Target, dihydrofolate reductase: MLSLIVAMAAGRVIGRDGDLPWRIPGDLKHFKATTLGKPVVMGRKTWESLGQALPDRANIIVTRNPFYCVAGAYVTGSVEAALELAARFIEGMDGDGSDEVMIIGGAEIYAQTLGRADRLYLTEVHLEVEGDAFFPEFDEAQWTEQSRHDVPPEGETPGYSIRVLERQPASSKVTTRDPSSGSIEVE

Starting design, a 69-residue minibinder: MREKVYRDPDGIPYAYLSSEAGDDPDKVGVLFFSPDGDSFINIVVPRDQVEEAIEFAREFFRRLRRRRQ

The site on the target comprises a loop around Pro66 and Phe67, a strand from Tyr74 to Thr76, and a helix running from Glu80 to Glu91. The binder meets the loop and strand with its third and fourth strands, and lays its own helix against the target's. Nothing here has been measured: all structures and outcomes come from computational prediction.

## Mutant 1: Arg67Asn

Arg67, on the binder's helix, forms a salt bridge with target Glu84. Arg67Asn is flagged as probably indistinguishable from the starting design in predicted binding. Asparagine hydrogen-bonds to the same glutamate, which may make up for the lost charge pair. The starting design is kept.

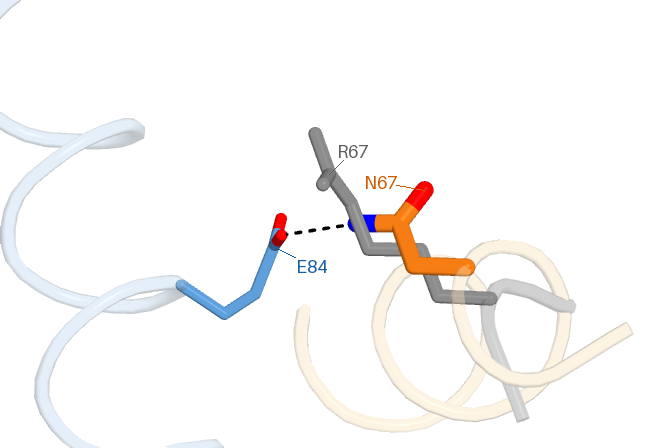
Arg67Asn beside target Glu84, with the old side chain in gray, the new one in orange and the target residue in blue. Here and below, any dashes link polar atoms that lie close in one sampled model; only those that persist from model to model count as bonds in the text.

## Mutant 2: Phe40Tyr

Phe40, on the binder's fourth strand, nestles between target residues Arg64 to Pro66 and Val75 to Gly77, and its backbone hydrogen-bonds to target Thr76. In terms of predicted binding, Phe40Tyr is a step backward from the starting design. No reliable pose emerges, but the added hydroxyl may be costly to bury in such close surroundings.

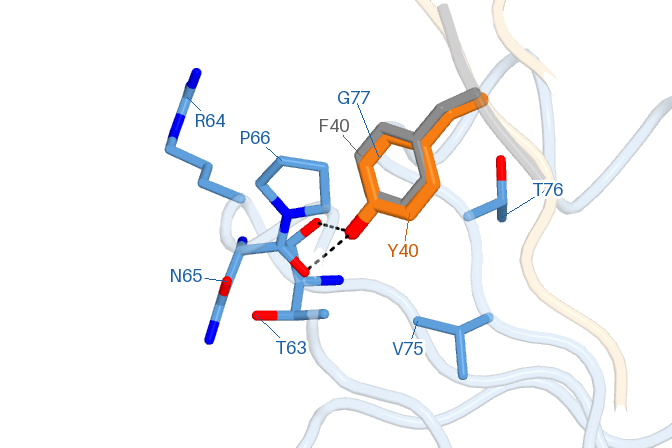
Phe40Tyr among target residues Thr63 to Pro66 and Val75 to Gly77.

## Mutant 3: Leu31Val/Phe40Ile

Leu31, on the binder's third strand, rests on target Pro66 and Phe67, while binder Phe40 bridges the target's loop and strand. The computed effect of Leu31Val/Phe40Ile is reduced engagement relative to the starting design. The binder cannot be placed with confidence. Two smaller side chains may leave gaps, though this mutant cannot separate their effects.

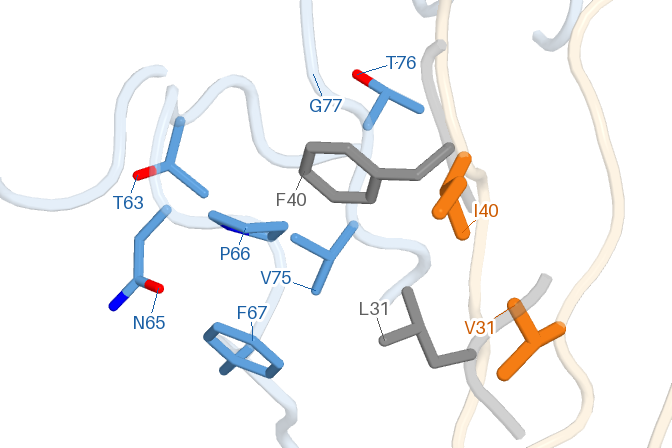
Leu31Val/Phe40Ile near target Pro66, Phe67 and Val75 to Gly77.

## Mutant 4: Leu64Tyr

Leu64, on the binder's helix, touches target Glu80, Ala81 and Glu84. With Leu64Tyr, predicted affinity climbs, and the mutation is carried forward. Tyrosine retains the contacts with target Ala81 and Glu84, while target Glu80 loses both this neighbor and its salt bridge to binder Arg68. A broad ring with a polar tip plausibly suits this partly charged surface.

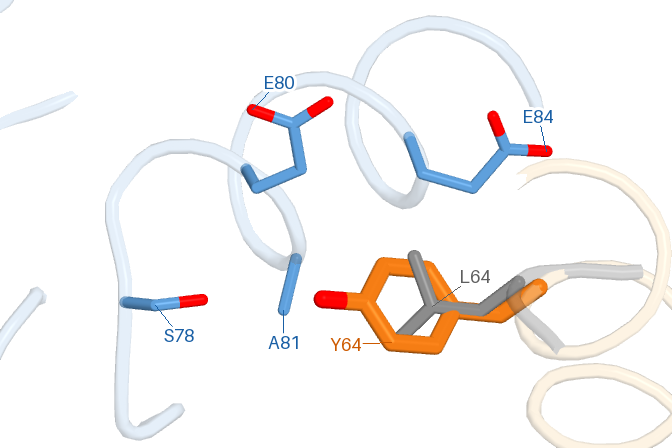
Leu64Tyr with target Ser78, Glu80, Ala81 and Glu84.

## Mutant 5: Gly29Trp/Ile41Tyr

On the binder's third and fourth strands, Gly29 grazes target Cys69 and Ile41 brushes target Val75 and Thr76. The prediction flags Gly29Trp/Ile41Tyr as probably far looser than the best design so far. There is no dependable pose to inspect. Either large ring could crowd the pairing of binder and target strands, or disturb the binder's own fold.

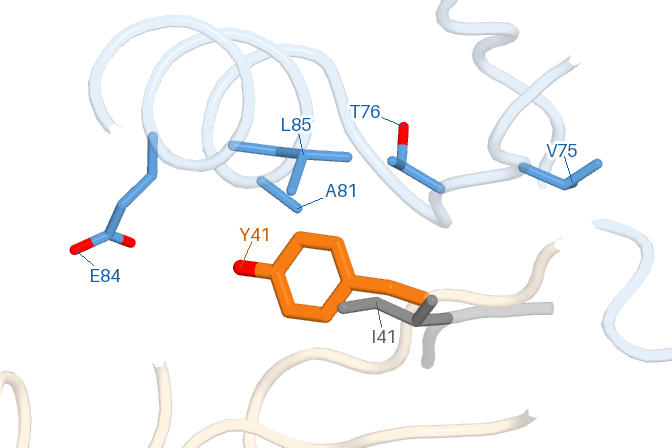
Ile41Tyr with target Val75, Thr76, Ala81, Glu84 and Leu85.

## Mutant 6: Ile43Met

Ile43, on the binder's fourth strand, lies against target Tyr74. For modelled binding, Ile43Met is an improvement over the best design so far, and it joins Leu64Tyr. Methionine touches the same ring, and its flexible, unbranched chain may fit it more closely. Nearby, target Arg88 shifts its packing from binder Phe60 and Arg63 to binder Phe56.

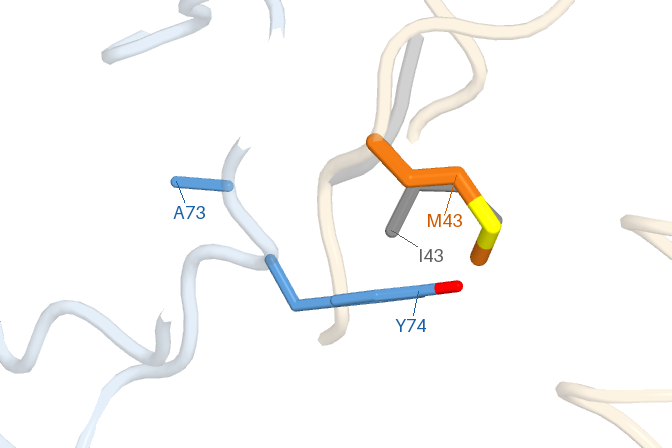
Ile43Met next to target Ala73 and Tyr74.

## Mutant 7: Ser39Leu

Ser39, in the loop before the binder's fourth strand, has only glancing contact with target Thr76 and Ala81. Ser39Leu greatly reduces predicted engagement relative to the best design so far. Leucine finds no lasting partner on the target, so the contacts explain little. The loop may need a small or polar residue to lead the strand into place.

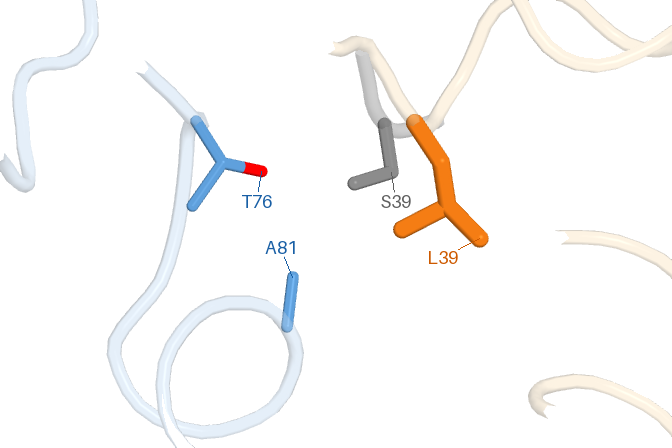
Ser39Leu near target Thr76 and Ala81.

## Mutant 8: Arg68Lys

Arg68, near the end of the binder's helix, now only just reaches target Glu80. With Arg68Lys, expected affinity is preserved, and the mutation is not adopted. Lysine makes no persistent target contact. Exchanging one positive side chain for another probably matters little at this fringe of the interface.

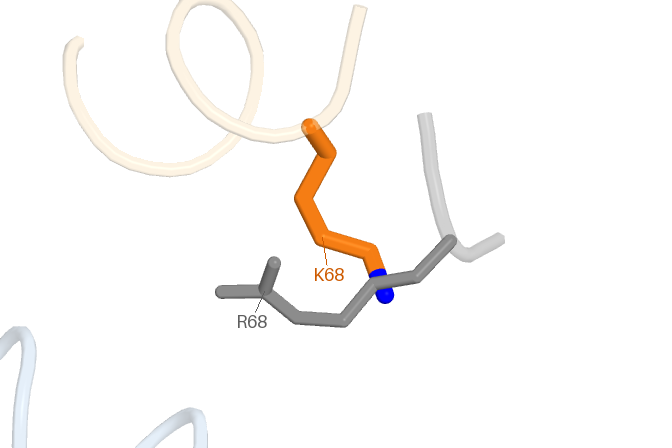
Arg68Lys, with the old binder laid onto the new pose and no target residue close enough to draw.

## Mutant 9: Leu17Val

Leu17, on the binder's second strand, has no consistent contact with the target. Leu17Val comes out as probably indistinguishable from the best design so far in computed binding, so leucine stays. Valine does not engage the target either, and the strand appears to tolerate both hydrophobic residues.

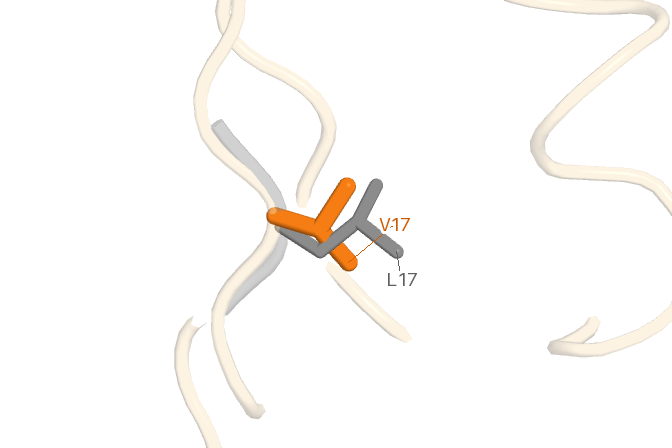
Leu17Val, with no target residue near enough to show.

## Mutant 10: Ala21Leu/Phe60Leu

Ala21, in a binder loop, lightly touches target Cys69, and Phe60, on the binder's helix, presses against target Glu84 and Leu85. In predicted binding, Ala21Leu/Phe60Leu is neither a gain nor a loss against the best design so far, and the pair is left behind.

Binder Leu21 packs against target Cys69, and binder Leu60 keeps both of the ring's partners. Binder Ser39 gains hydrogen bonds to target Gly77 and Ser78, while binder Phe40 loses its backbone bond to target Thr76. These gains and losses may cancel.

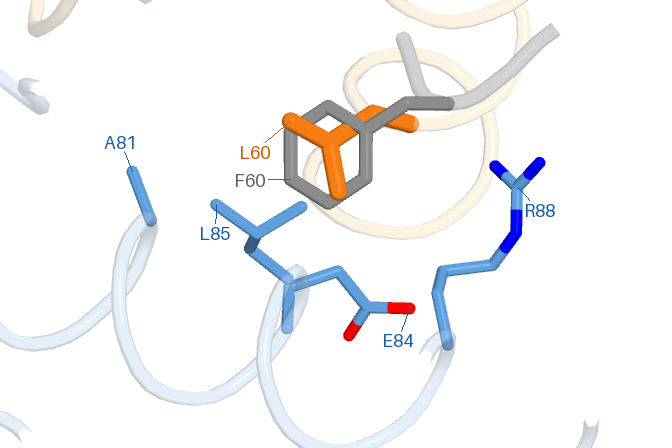
Phe60Leu with target Ala81, Glu84, Leu85 and Arg88.

## Mutant 11: Phe40Tyr

Phe40Tyr is now made on the design carrying Ile43Met/Leu64Tyr, where binder Phe40 contacts target Asn65, Pro66 and Val75 to Gly77. Its modelled effect is reduced engagement relative to the best design so far.

Tyrosine keeps most of the packing and hydrogen-bonds to the backbone of target Thr63, Asn65 and Thr76. Those bonds may not repay the cost of stripping water from the hydroxyl, which would also fit mutant 2. Extra hydrogen bonds do not guarantee a better design.

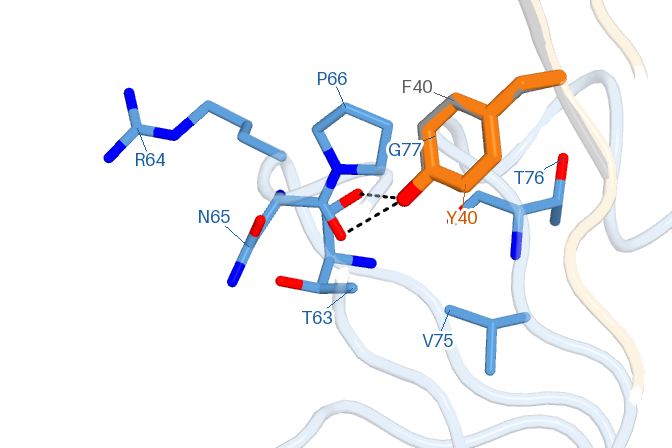
Phe40Tyr with target Thr63 to Pro66 and Val75 to Gly77.

## Mutant 12: Phe60Arg/Arg63Trp

On the binder's helix, Phe60 covers target Glu84 and Leu85, while Arg63 forms a salt bridge with target Glu91 close to the like charge of target Arg88. With Phe60Arg/Arg63Trp, predicted affinity falls far below that of the best design so far. The pose is too uncertain to read. Placing a charge against target Leu85, losing the salt bridge or adding tryptophan's bulk could each contribute.

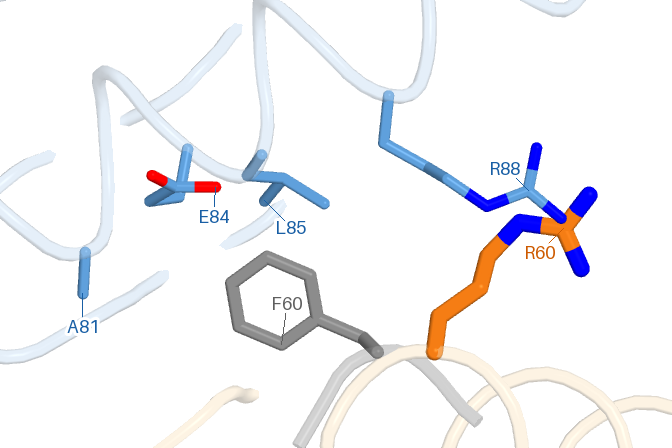
Phe60Arg, with the mutant laid onto the earlier design's pose, near target Ala81, Glu84, Leu85 and Arg88.

## Mutant 13: Leu31Val

Binder Leu31, which sits against target Pro66 and Phe67, is now changed alone. Leu31Val is flagged in the prediction as probably tighter than the best design so far, and is carried forward.

Valine holds both contacts. Binder Arg2 and Tyr16 now also reach target Phe67, and binder Phe40 regains target Arg64, suggesting that the shorter side chain lets the target loop settle closer. This points to Phe40Ile as the likely problem in mutant 3, although the backgrounds differ.

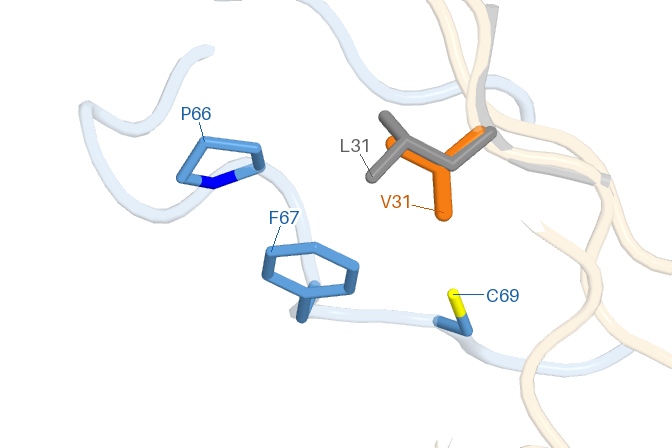
Leu31Val beside target Pro66, Phe67 and Cys69.

## Mutant 14: Asp48Ser

Asp48 lies in a binder loop with no stable hold on the target. In terms of expected binding, Asp48Ser neither gains nor loses against the best design so far, and aspartate is retained. Serine also lacks a regular partner, so this charge probably contributes little to the interface.

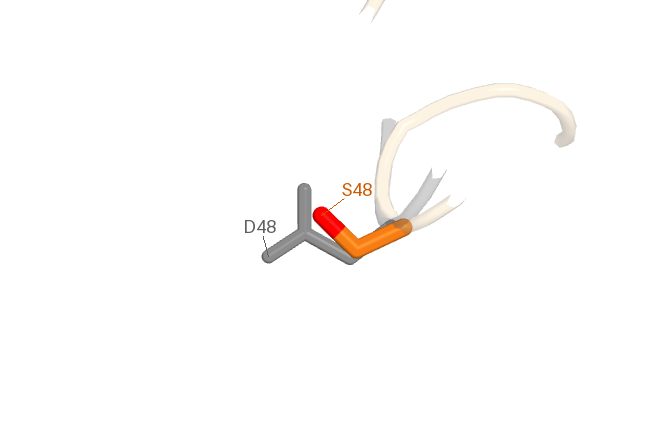
Asp48Ser, with no target residue within drawing range.

## Mutant 15: Arg2Ile/Ile41Met

Arg2, in the binder's opening loop, touches target Phe67, and Ile41, on its fourth strand, now touches target Leu85. Arg2Ile/Ile41Met improves computed engagement relative to the best design so far, and both mutations are kept.

Each new residue has the same partner as before. Isoleucine may offer the target's ring a more hydrophobic surface, and methionine may adapt better to the leucine, but neither mutation can be credited alone.

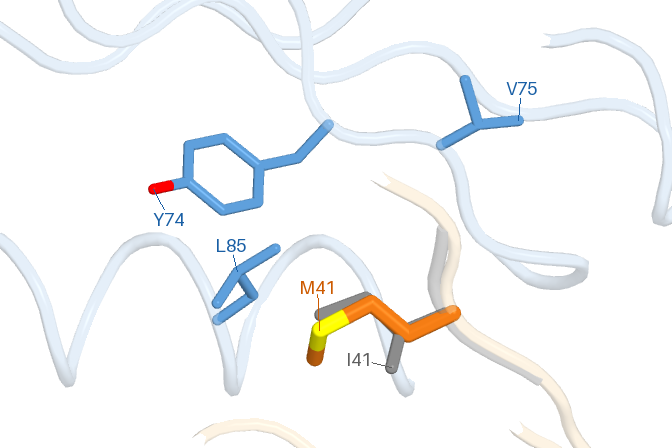
Ile41Met with target Tyr74, Val75 and Leu85.

## Mutant 16: Phe60Leu

Binder Phe60, still against target Glu84 and Leu85, is changed without an accompanying mutation. With Phe60Leu, predicted affinity slips below that of the best design so far, so phenylalanine stays.

Leucine keeps both partners, and the binder's fourth strand even gains contacts with target Thr76 and Gly77, so the contacts do not explain the loss. The ring may simply fill the space better. Ala21Leu could have offset this cost in mutant 10, though that background was different.

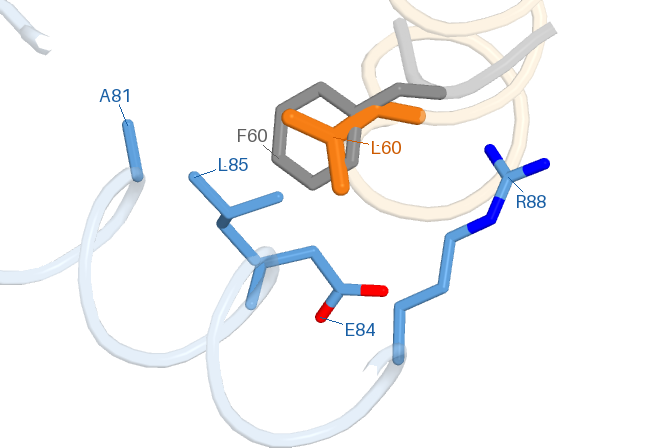
Phe60Leu beside target Ala81, Glu84, Leu85 and Arg88.

## The resulting design

The overall best design carries Arg2Ile/Leu31Val/Ile41Met/Ile43Met/Leu64Tyr. It is predicted to bind far better than the starting design, with a confidently modelled interface.

Final sequence: MIEKVYRDPDGIPYAYLSSEAGDDPDKVGVVFFSPDGDSFMNMVVPRDQVEEAIEFAREFFRRYRRRRQ

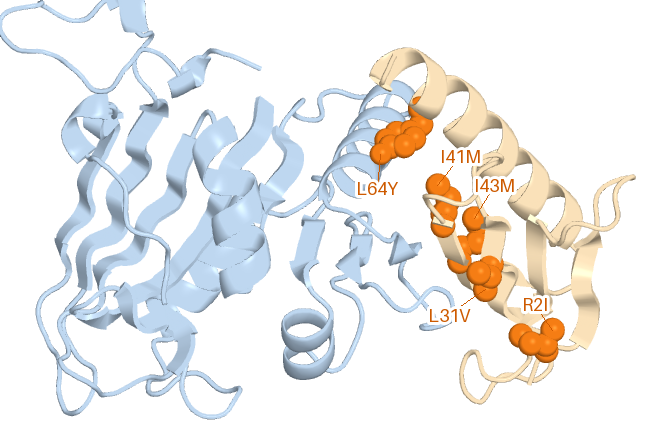
The whole final complex, with the target in pale blue, the binder in pale orange and side chains that differ from the start as orange spheres.

## What the target wants

At the target's Pro66 and Phe67, the predictions favor a largely hydrophobic cluster: a compact valine at binder position 31, together with binder Ile2, Tyr16 and Phe33. Between the target's loop and strand, they favor phenylalanine at binder position 40 over tyrosine and probably isoleucine. Binder Asn42, never varied, hydrogen-bonds to the backbone of target Pro66, Tyr68 and Val75. Flexible methionines flank it, with binder Met43 on target Tyr74 and binder Met41, supported only as part of a pair, on target Leu85.

Along the target's helix, the predictions favor aromatic side chains at binder Phe60 and Tyr64, alongside the untested Phe56. Binder Arg63 and Arg67 supply salt bridges to the target's glutamates, although asparagine serves about as well at position 67. The changes tried at binder positions 17, 48 and 68 make little difference. The predictions argue most strongly against leucine at binder position 39 and against the pairs Gly29Trp/Ile41Tyr and Phe60Arg/Arg63Trp.